The target is a bacterial phospholipid-binding protein of the PBP family.

Target sequence: MLISSNGITNGKIEDCFGGRGKDFNENGVSTYSLPVTITDVPTGTVSFALVLEDKDAYPVTGGFTWIHWLAANITRTELAENESQTAHDFIQGCNSWTSIQGNNQSKELSCFYGGMAPPDQAHIYELHVYALDHLLELQTGFFLNELFRAMDGHILAQASLKGTYEKI

Starting antibody Fv, with heavy (HC) and light (LC) chains each numbered sequentially: VH: QVQLQQSGPELVRPGASVKMSCKASGYTFTSYSMHWVKQRPGQALEWIGMIRPRSGETTLNQKFRGKATLNVDKSSNTAYMQLSSLTSEDSAVYYCAREDLRLDYWGQGTTLTVSS VL: DIQMTQSPASLSASVGETVTITCRASENIKKSLTWYQQKQGKSPQLLVYNADSLAEGVPSRFSGSGSGTQFSLKINSLQPEDFGGYFCQHFDIGLVTFGGGTKLEVK

The predicted pose of the binder on its target:
């Protein structure tokens, strides 16, 4: 299984997918989601889940990865730009802006893609995609732990894609 | 738009071999598996096997091992199936179908008639 | 190997009627079931995937349901273009399995 994104050129995430873009929610979080293409999918794949995270946030947060996007029950192999805001055919979980560290932002704003916003230096962001043998029994607003518990024993393949985004 | 164009009808004698083609257009050929399916007149669909065009890796239904051979030509975006040692039981329509999580696009079918 | 048993094998109905076709799996397949329509002399066309999700362009009078071992395809208010063949299908490890089919004929 392979993943790619037209939003990542030579290992760099384009500005529009983060804090140097133009699209923000009312709390100032970037909302314009990365496109994703999935190829060489295992036979028997029913759905995908994805996790976009920033492990380079660890020194800034005092010991936490930052979750930028959780999605599940994706039943297609291509996501266009901004589908976090525009699509209705998959479910999305809470990004880390719902946490105390993210000022407890509401699920109504934070169960979507939250764009790249490295405050100190360039960060490496990781997009993980999981091919699953069934639809997950989750609802919009799920957390990372609920996603992994639901996926356990059902992952047919996984792949990862990395991209850098410069300091805001 | 995705299209799968199969080769024309074949009339062959028992004991011969036949090779039929499925030409893909409108998508990246190497990114999706190609399946082959048999349908005898008035009967159900029967899965023959699949090929992953990027690697050439194949998976066959055990019933068709030694009967069917699957290949691709990446330069022409074409999948091939060869059937050997033909009998009247091989007279059927044969479909190719693309896998994108499900069999979403099918060729028009190739009719094979093995003469008595 | 997983067996798919489809019923009825044939069904006669009139335009405007509602019909239901069933597919039974020999093992629990969760929601991993696909339905196809095949009109006479034509190739199959995708209708429903994941048991209950309509493929693009499929009219809302079609609906799929079920999970585990029992699945149904329902066609509300039959139209003239709905007559033909219907097949269920499951992806297994190293095998693709089809149901025996249902022939829907005009009464």
């Amino acid at each position: 299984m392979l993943i790619s994104s037209n939003g990542i050129t030579n290992g760099k995430i384009e500005d529009c997918f983060g804090g140097r873009g133009k699209d923000f929610n009312e709390n100032g979080v970037s909302t314009y989601s990365l496109p994703v293409t999935i190829t060489d999918v295992p036979t028997g794949t029913v759905s995908f889940a994805l996790v976009l995270e920033d492990k380079d946030a660890y020194p800034v947060t005092g010991g936490f990865t930052w979750i930028h996007w959780l999605a599940a029950n994706i039943t297609r192999t291509e996501l266009a730009e901004n589908e976090s805001q525009t699509a209705h055919d998959f479910i999305q979980g809470c990004n880390s802006w719902t946490s105390i560290q993210g000022n407890n932002q509401s699920k109504e704003l934070s169960c979507f893609y939250g764009g790249m916003a490295p405050p100190d230096q360039a960060h490496i962001y990781e997009l993980h995609v999981y091919a699953l043998d069934h639809l997950l029994e989750l609802q919009t607003g799920f957390f990372l732990n609920e996603l992994f518990r639901a996926m356990d024993g059902h992952i047919l393949a996984q792949a990862s894609l990395k991209g850098t985004y410069e300091k805001i | 738009q995705v299209q799968l164009q199969q080769s024309g009808p074949e009339l062959v004698r028992p004991g011969a071999s036949v090779k039929m083609s499925c030409k893909a257009s409108g998508y990246t050929f190497t990114s999706y598996s190609m399946h082959w399916v048999k349908q005898r007149p008035g009967q159900a669909l029967e899965w023959i096997g699949m090929i992953r065009p990027r690697s050439g890796e194949t998976t066959l239904n055990q019933k068709f091992r030694g009967k069917a051979t699957l290949n691709v030509d990446k330069s022409s975006n074409t999948a091939y199936m060869q059937l050997s040692s033909l009998t009247s039981e091989d007279s059927a329509v044969y479909y190719c179908a693309r896998e994108d999580l499900r069999l979403d696009y099918w060729g028009q079918g190739t009719t094979l008639t093995v003469s008595s | 190997d997983i067996q798919m048993t489809q019923s009825p094998a044939s069904l006669s109905a009139s335009v405007g009627e509602t019909v239901t076709i069933t597919c039974r799996a020999s093992e629990n397949i969760k929601k991993s079931l696909t339905w196809y329509q095949q009109k006479q002399g034509k190739s199959p066309q995708l209708l429903v995937y994941n048991a209950d999700s309509l493929a693009e362009g499929v009219p809302s009078r079609f609906s799929g349901s079920g999970s585990g071992t029992q699945f149904s395809l329902k066609i509300n208010s039959l139209q003239p273009e709905d007559f033909g063949g219907y097949f269920c299908q499951h992806f297994d490890i190293g095998l693709v399995t089809f149901g025996g089919g249902t022939k829907l004929e005009v009464k």

All structures and effects on binding here are computed, so treat them as plausible estimates, not measurements.

## Trial 1: HC E99Q

If we introduce HC E99Q, does binding go down?

Prediction: Yes, it drops, and the starting design remains the reference.

HC Glu99, in CDR-H3, lies against target Thr43 and hydrogen-bonds to it. Gln is similar in size but uncharged, and only grazes target Val41, Pro42 and Thr43. HC Leu101 also loses target Thr77, and small gains elsewhere do not compensate. The carboxylate is probably the better partner for the threonine hydroxyl.

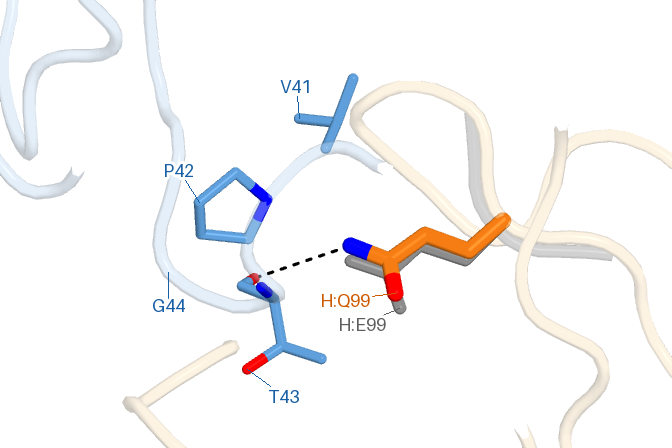
HC E99Q beside target Val41, Pro42, Thr43 and Gly44, with the old side chain gray, the new one orange and target residues blue. Only one of the repeated predictions is pictured each time, with dashes for its possible hydrogen bonds; the description keeps to bonds found in a majority of the models.

## Trial 2: LC N50V

With LC N50V, would the complex be more or less stable?

Prediction: More stable. This variant becomes the reference.

In CDR-L2, LC Asn50 only skims target Val46, Thr75 and Leu135. Val settles against Thr75 and Leu135. This patch is rich in methyl groups, so a nonpolar side chain likely suits it better than an amide, enough to offset a lost hydrogen bond between LC Lys30 and target His154.

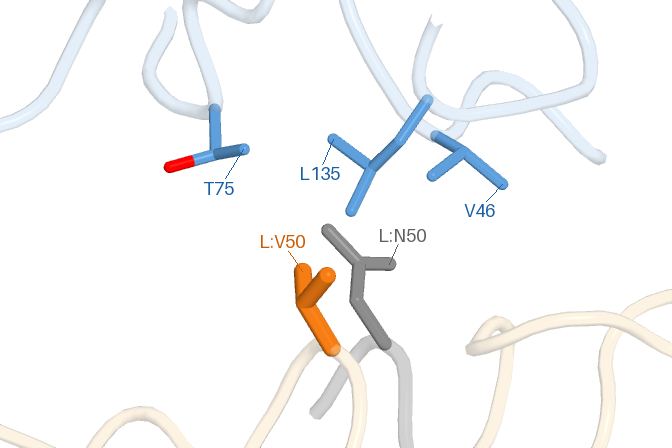
LC N50V with target Val46, Thr75 and Leu135.

## Trial 3: HC L101E

What is the effect of HC L101E on binding?

Prediction: Negative, and strongly so. The swap is discarded.

HC Leu101, in CDR-H3, nestles among target Thr45, Phe48, Thr75, Arg76 and Thr77. With Glu, no reliable bound arrangement emerges, so its contacts cannot be read. A likely cause is the cost of stripping water from a charge and placing it beside the Phe48 ring.

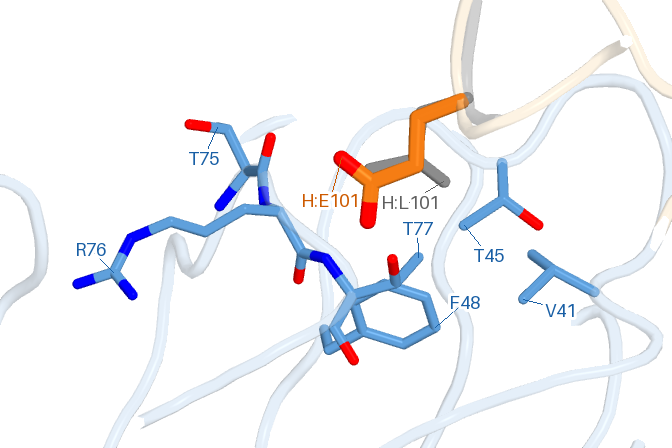
HC L101E, overlaid on the reference pose, with target Val41, Thr45, Phe48, Thr75, Arg76 and Thr77.

## Trial 4: HC S31H

How would you characterise the effect of HC S31H?

Prediction: Favourable, with binding expected to improve. His31 joins LC Val50 in the reference.

HC Ser31, in CDR-H1, rests on target Thr39, and its backbone hydrogen-bonds to that of target Asp40. His keeps the Thr39 contact but not the bond. Its ring may cover the threonine more fully, though the contacts alone do not explain the gain.

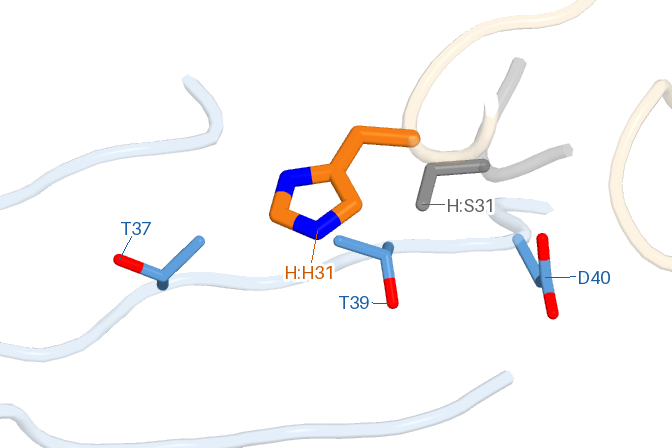
HC S31H with target Thr37, Thr39 and Asp40.

## Trial 5: HC D100Y and LC Y49I

Relative to the reference, would HC D100Y with LC Y49I raise or lower binding?

Prediction: Lower it sharply, most likely. Neither swap is kept.

HC Asp100, in CDR-H3, hydrogen-bonds to target Thr77, while the framework residue LC Tyr49 brushes target Thr75. The variant cannot be placed on the target with any certainty. Replacing a short hydrogen-bond acceptor with a bulky ring could disrupt the fit, but the LC swap may also be responsible.

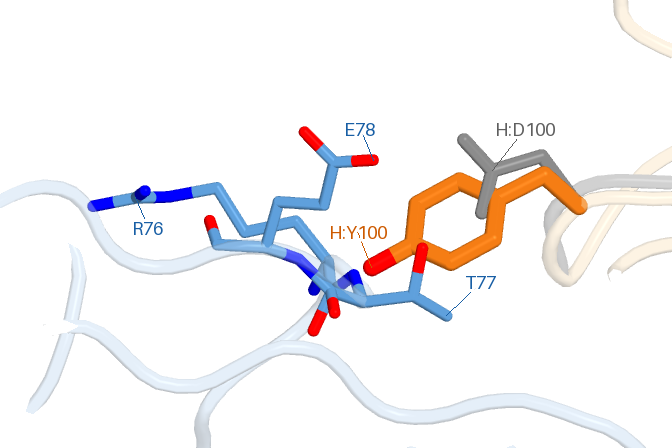
HC D100Y, overlaid on the reference pose, with target Arg76, Thr77 and Glu78.

## Trial 6: HC R52F

How does HC R52F change affinity for the target?

Prediction: It probably lowers it a great deal. The reference stands.

HC Arg52, in CDR-H2, hydrogen-bonds to the backbone of target Val41. Phe lies against target Asp40 and Val41 but has no donor to offer, and the bond from HC Glu99 to target Thr43 disappears too. This acidic stretch, with its available backbone, seems to need a polar partner more than a nonpolar cover.

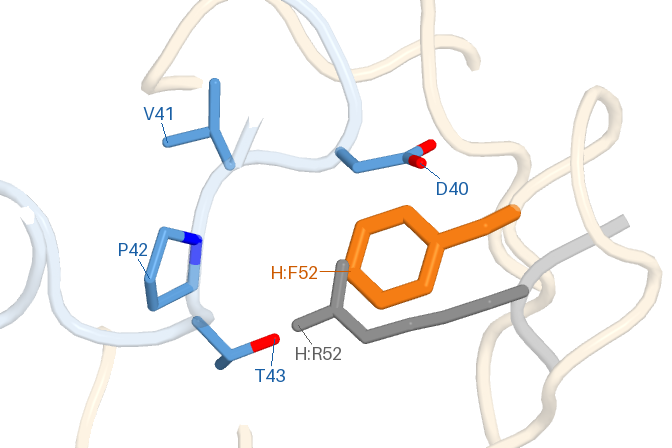
HC R52F with target Asp40, Val41, Pro42 and Thr43.

## Trial 7: LC F91K

If we introduce LC F91K, does binding go down?

Prediction: Yes, it falls, so Phe91 stays.

LC Phe91, in CDR-L3, leans on target Thr43, whereas Lys finds no lasting contact. LC Ile93 now reaches Thr43, among other gains, but HC Glu99 loses its bond to that residue and HC Leu101 loses target Arg76. A flexible, charged chain presumably supports this loop less well than a ring.

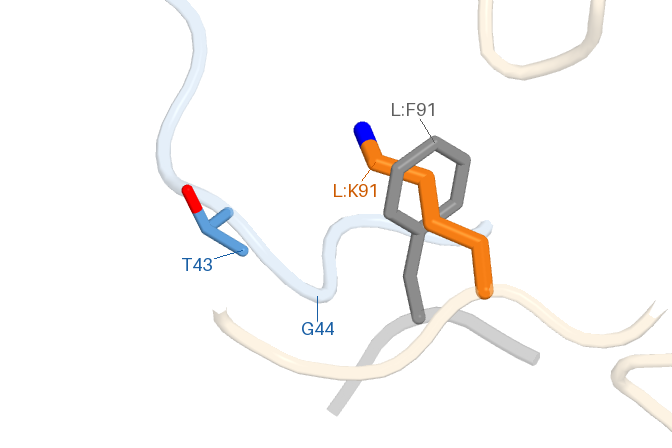
LC F91K with target Thr43 and Gly44.

## Trial 8: HC H31S and HC R102Y

With HC H31S and HC R102Y, would the complex be more or less stable?

Prediction: Much less stable. Both swaps are dropped.

In the reference, HC His31 touches target Thr39, and HC Arg102 in CDR-H3 hydrogen-bonds to the backbone of target Thr75. The variant yields no trustworthy complex. Earlier designs docked with Ser31, so suspicion falls mainly on Tyr102, which may be unable to reproduce the arginine's bond. That swap is not tested alone.

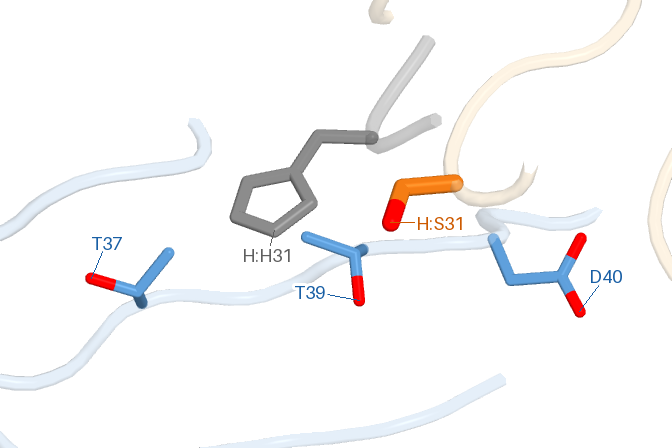
HC H31S with target Thr37, Thr39 and Asp40.

## Trial 9: HC R54S and LC V50P

What is the effect of HC R54S with LC V50P?

Prediction: Negative, by a wide margin. The reference is unchanged.

HC Arg54, in CDR-H2, forms a salt bridge with target Asp40, hydrogen-bonds to target Thr39 and touches target Leu2. Ser scarcely reaches Asp40, although HC Arg52 picks up a salt bridge there. Pro at LC 50 retains valine's contacts with target Val46, Thr75 and Leu135. Further off, HC Glu99 loses its bond to target Thr43. The lost arginine is the more visible damage, but proline could also strain its loop.

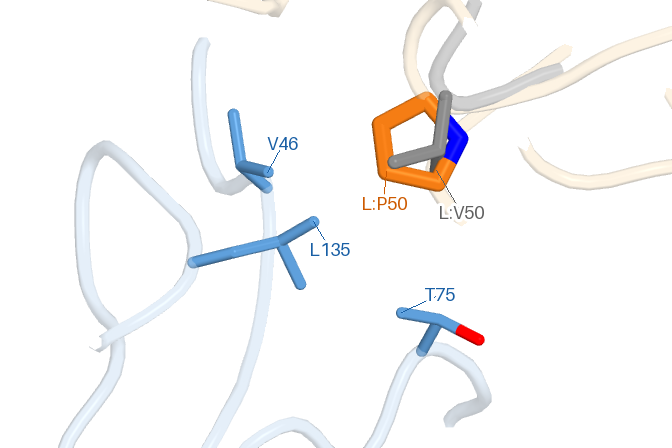
LC V50P with target Val46, Thr75 and Leu135.

## Trial 10: HC E99Y and LC I93Q

How would you characterise the effect of HC E99Y with LC I93Q?

Prediction: Favourable, with tighter binding expected. Both swaps enter the reference.

HC Tyr99 gives up glutamate's hydrogen bond to target Thr43 but still lies against it, and bonds to the backbone of target Gly44 and Thr45. LC Phe91 also gains contact with Gly44. LC 93, in CDR-L3, makes no consistent contact as either Ile or Gln. Tyrosine's long reach and hydroxyl offer a plausible explanation, though the two swaps are not separated.

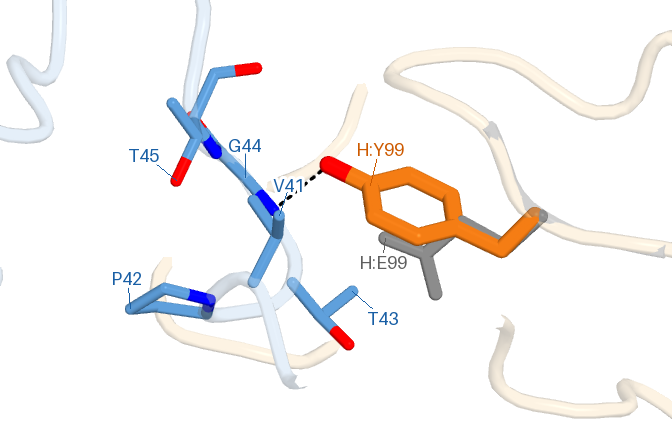
HC E99Y with target Val41, Pro42, Thr43, Gly44 and Thr45.

## Trial 11: HC R102E and LC F91I

Relative to the reference, would HC R102E with LC F91I raise or lower binding?

Prediction: Lower it, most likely. Neither is carried forward.

Glu at HC 102 loses arginine's bond to the target Thr75 backbone, as might be expected of a side chain that cannot donate to a carbonyl. Ile at LC 91 preserves phenylalanine's contacts with target Thr43 and Gly44. This points toward HC 102, without clearing the smaller LC side chain.

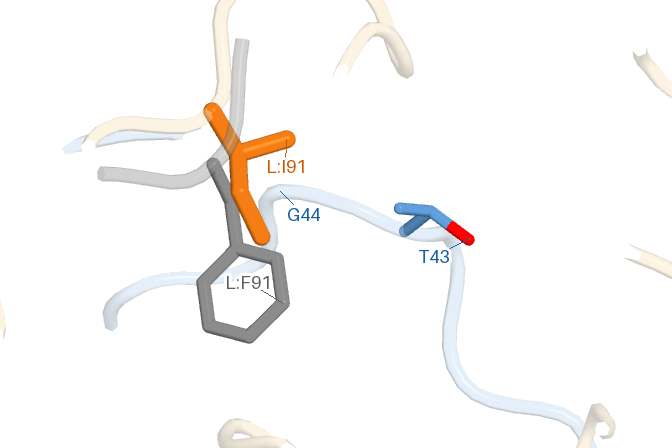
LC F91I with target Thr43 and Gly44.

## Trial 12: HC Y99N and LC Y49F

How do HC Y99N and LC Y49F together change affinity?

Prediction: They probably lower it. The reference keeps both tyrosines.

Asn at HC 99 loses tyrosine's hold on target Thr43, Gly44 and Thr45, and HC Leu101 slips from target Arg76. LC 49 only brushes target Thr75, as Tyr or Phe. Asn is likely too short to reach the loop, which fits the poor showing of Gln when it too lost contact.

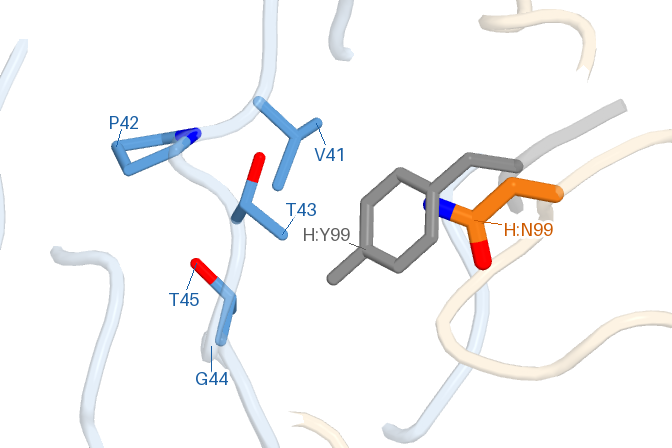
HC Y99N with target Val41, Pro42, Thr43, Gly44 and Thr45.

## Trial 13: HC R54M

If we introduce HC R54M, does binding go down?

Prediction: Yes, it weakens, and Arg54 is retained.

Met is long but neutral. It loses the salt bridge to target Asp40 and the bond to target Thr39, merely grazing Leu2 and Asp40. HC Arg52 shifts its backbone bond from target Val41 to Asp40, and LC Val50 loses target Leu135. This single swap suggests that arginine's charged tip matters, in keeping with the Ser variant.

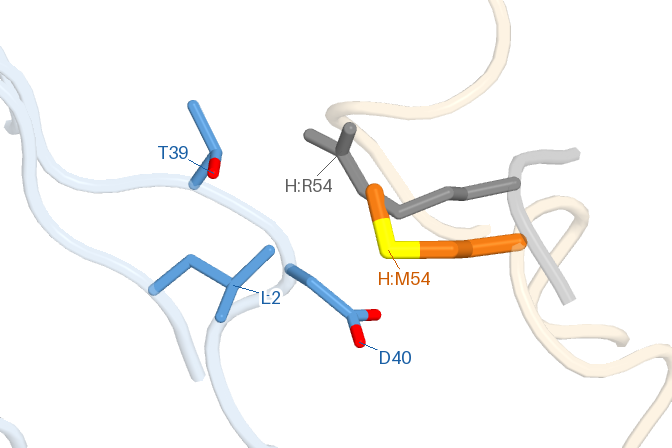
HC R54M with target Leu2, Thr39 and Asp40.

## Trial 14: LC K30N and LC Y49F

With LC K30N and LC Y49F, would the complex be more or less stable?

Prediction: More stable. The pair is adopted into the reference.

LC Lys30, in CDR-L1, rests on target His134. Asn keeps that contact and adds a hydrogen bond to the backbone of target Leu135, perhaps because its short amide sits at a suitable distance. LC Phe49, like Tyr, only skims target Thr75. The new bond is the likelier source of the gain, but neither swap is tested alone.

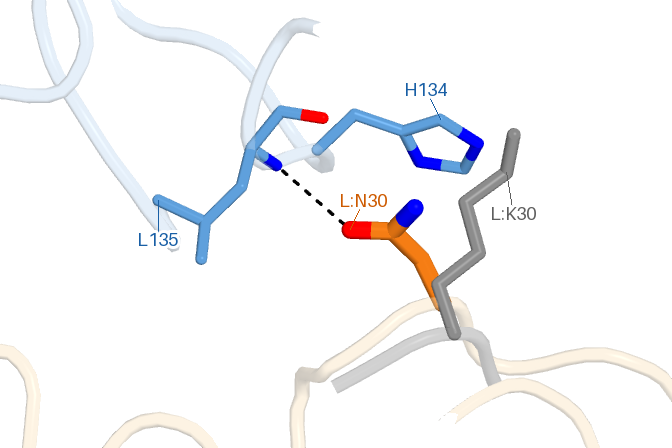
LC K30N with target His134 and Leu135.

## What this target wants

The best design comes from trial 14 and is predicted to bind far better than the start, with a confidently modelled interface. It carries HC S31H and E99Y, plus LC K30N, Y49F, N50V and I93Q.

Final sequences: VH: QVQLQQSGPELVRPGASVKMSCKASGYTFTHYSMHWVKQRPGQALEWIGMIRPRSGETTLNQKFRGKATLNVDKSSNTAYMQLSSLTSEDSAVYYCARYDLRLDYWGQGTTLTVSS VL: DIQMTQSPASLSASVGETVTITCRASENINKSLTWYQQKQGKSPQLLVFVADSLAEGVPSRFSGSGSGTQFSLKINSLQPEDFGGYFCQHFDQGLVTFGGGTKLEVK

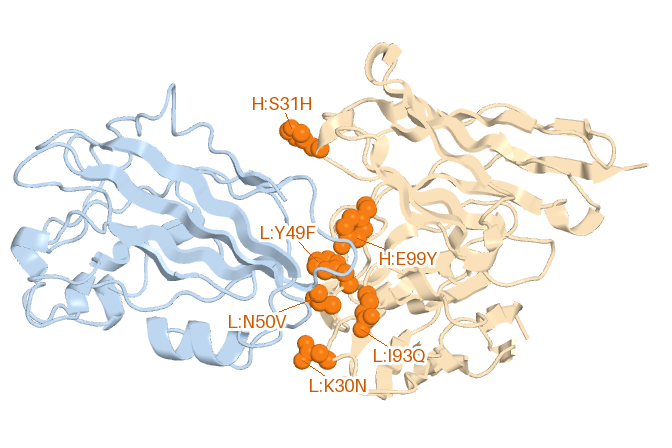
The whole final complex, with the target pale blue, the binder pale orange and side chains that differ from the start as orange spheres.

In CDR-H3, the predictions favor nonpolar HC Leu101 against target Phe48 and its neighbours, flanked by hydrogen-bonding HC Asp100 at target Thr77 and HC Arg102 at the Thr75 backbone. HC 99 should engage the target loop from Pro42 to Thr45, as Tyr does with its ring and hydroxyl.

Around target Thr39 to Val41, they favor positively charged donors at HC 52 and 54, and His over Ser at HC 31. On the light chain, they favor nonpolar Val50 near target Thr75, Phe91 over target Thr43 and Gly44, and a short amide at LC 30 beside target His134 and Leu135. The evidence for HC 99, 100 and 102 and LC 30 rests wholly or partly on paired swaps, and LC Phe49 and Gln93 may simply be passengers.

The predictions discourage a negative charge at HC 101, a lysine at LC 91, amides at HC 99, and replacing the contacting arginines with side chains that give up their hydrogen bonds.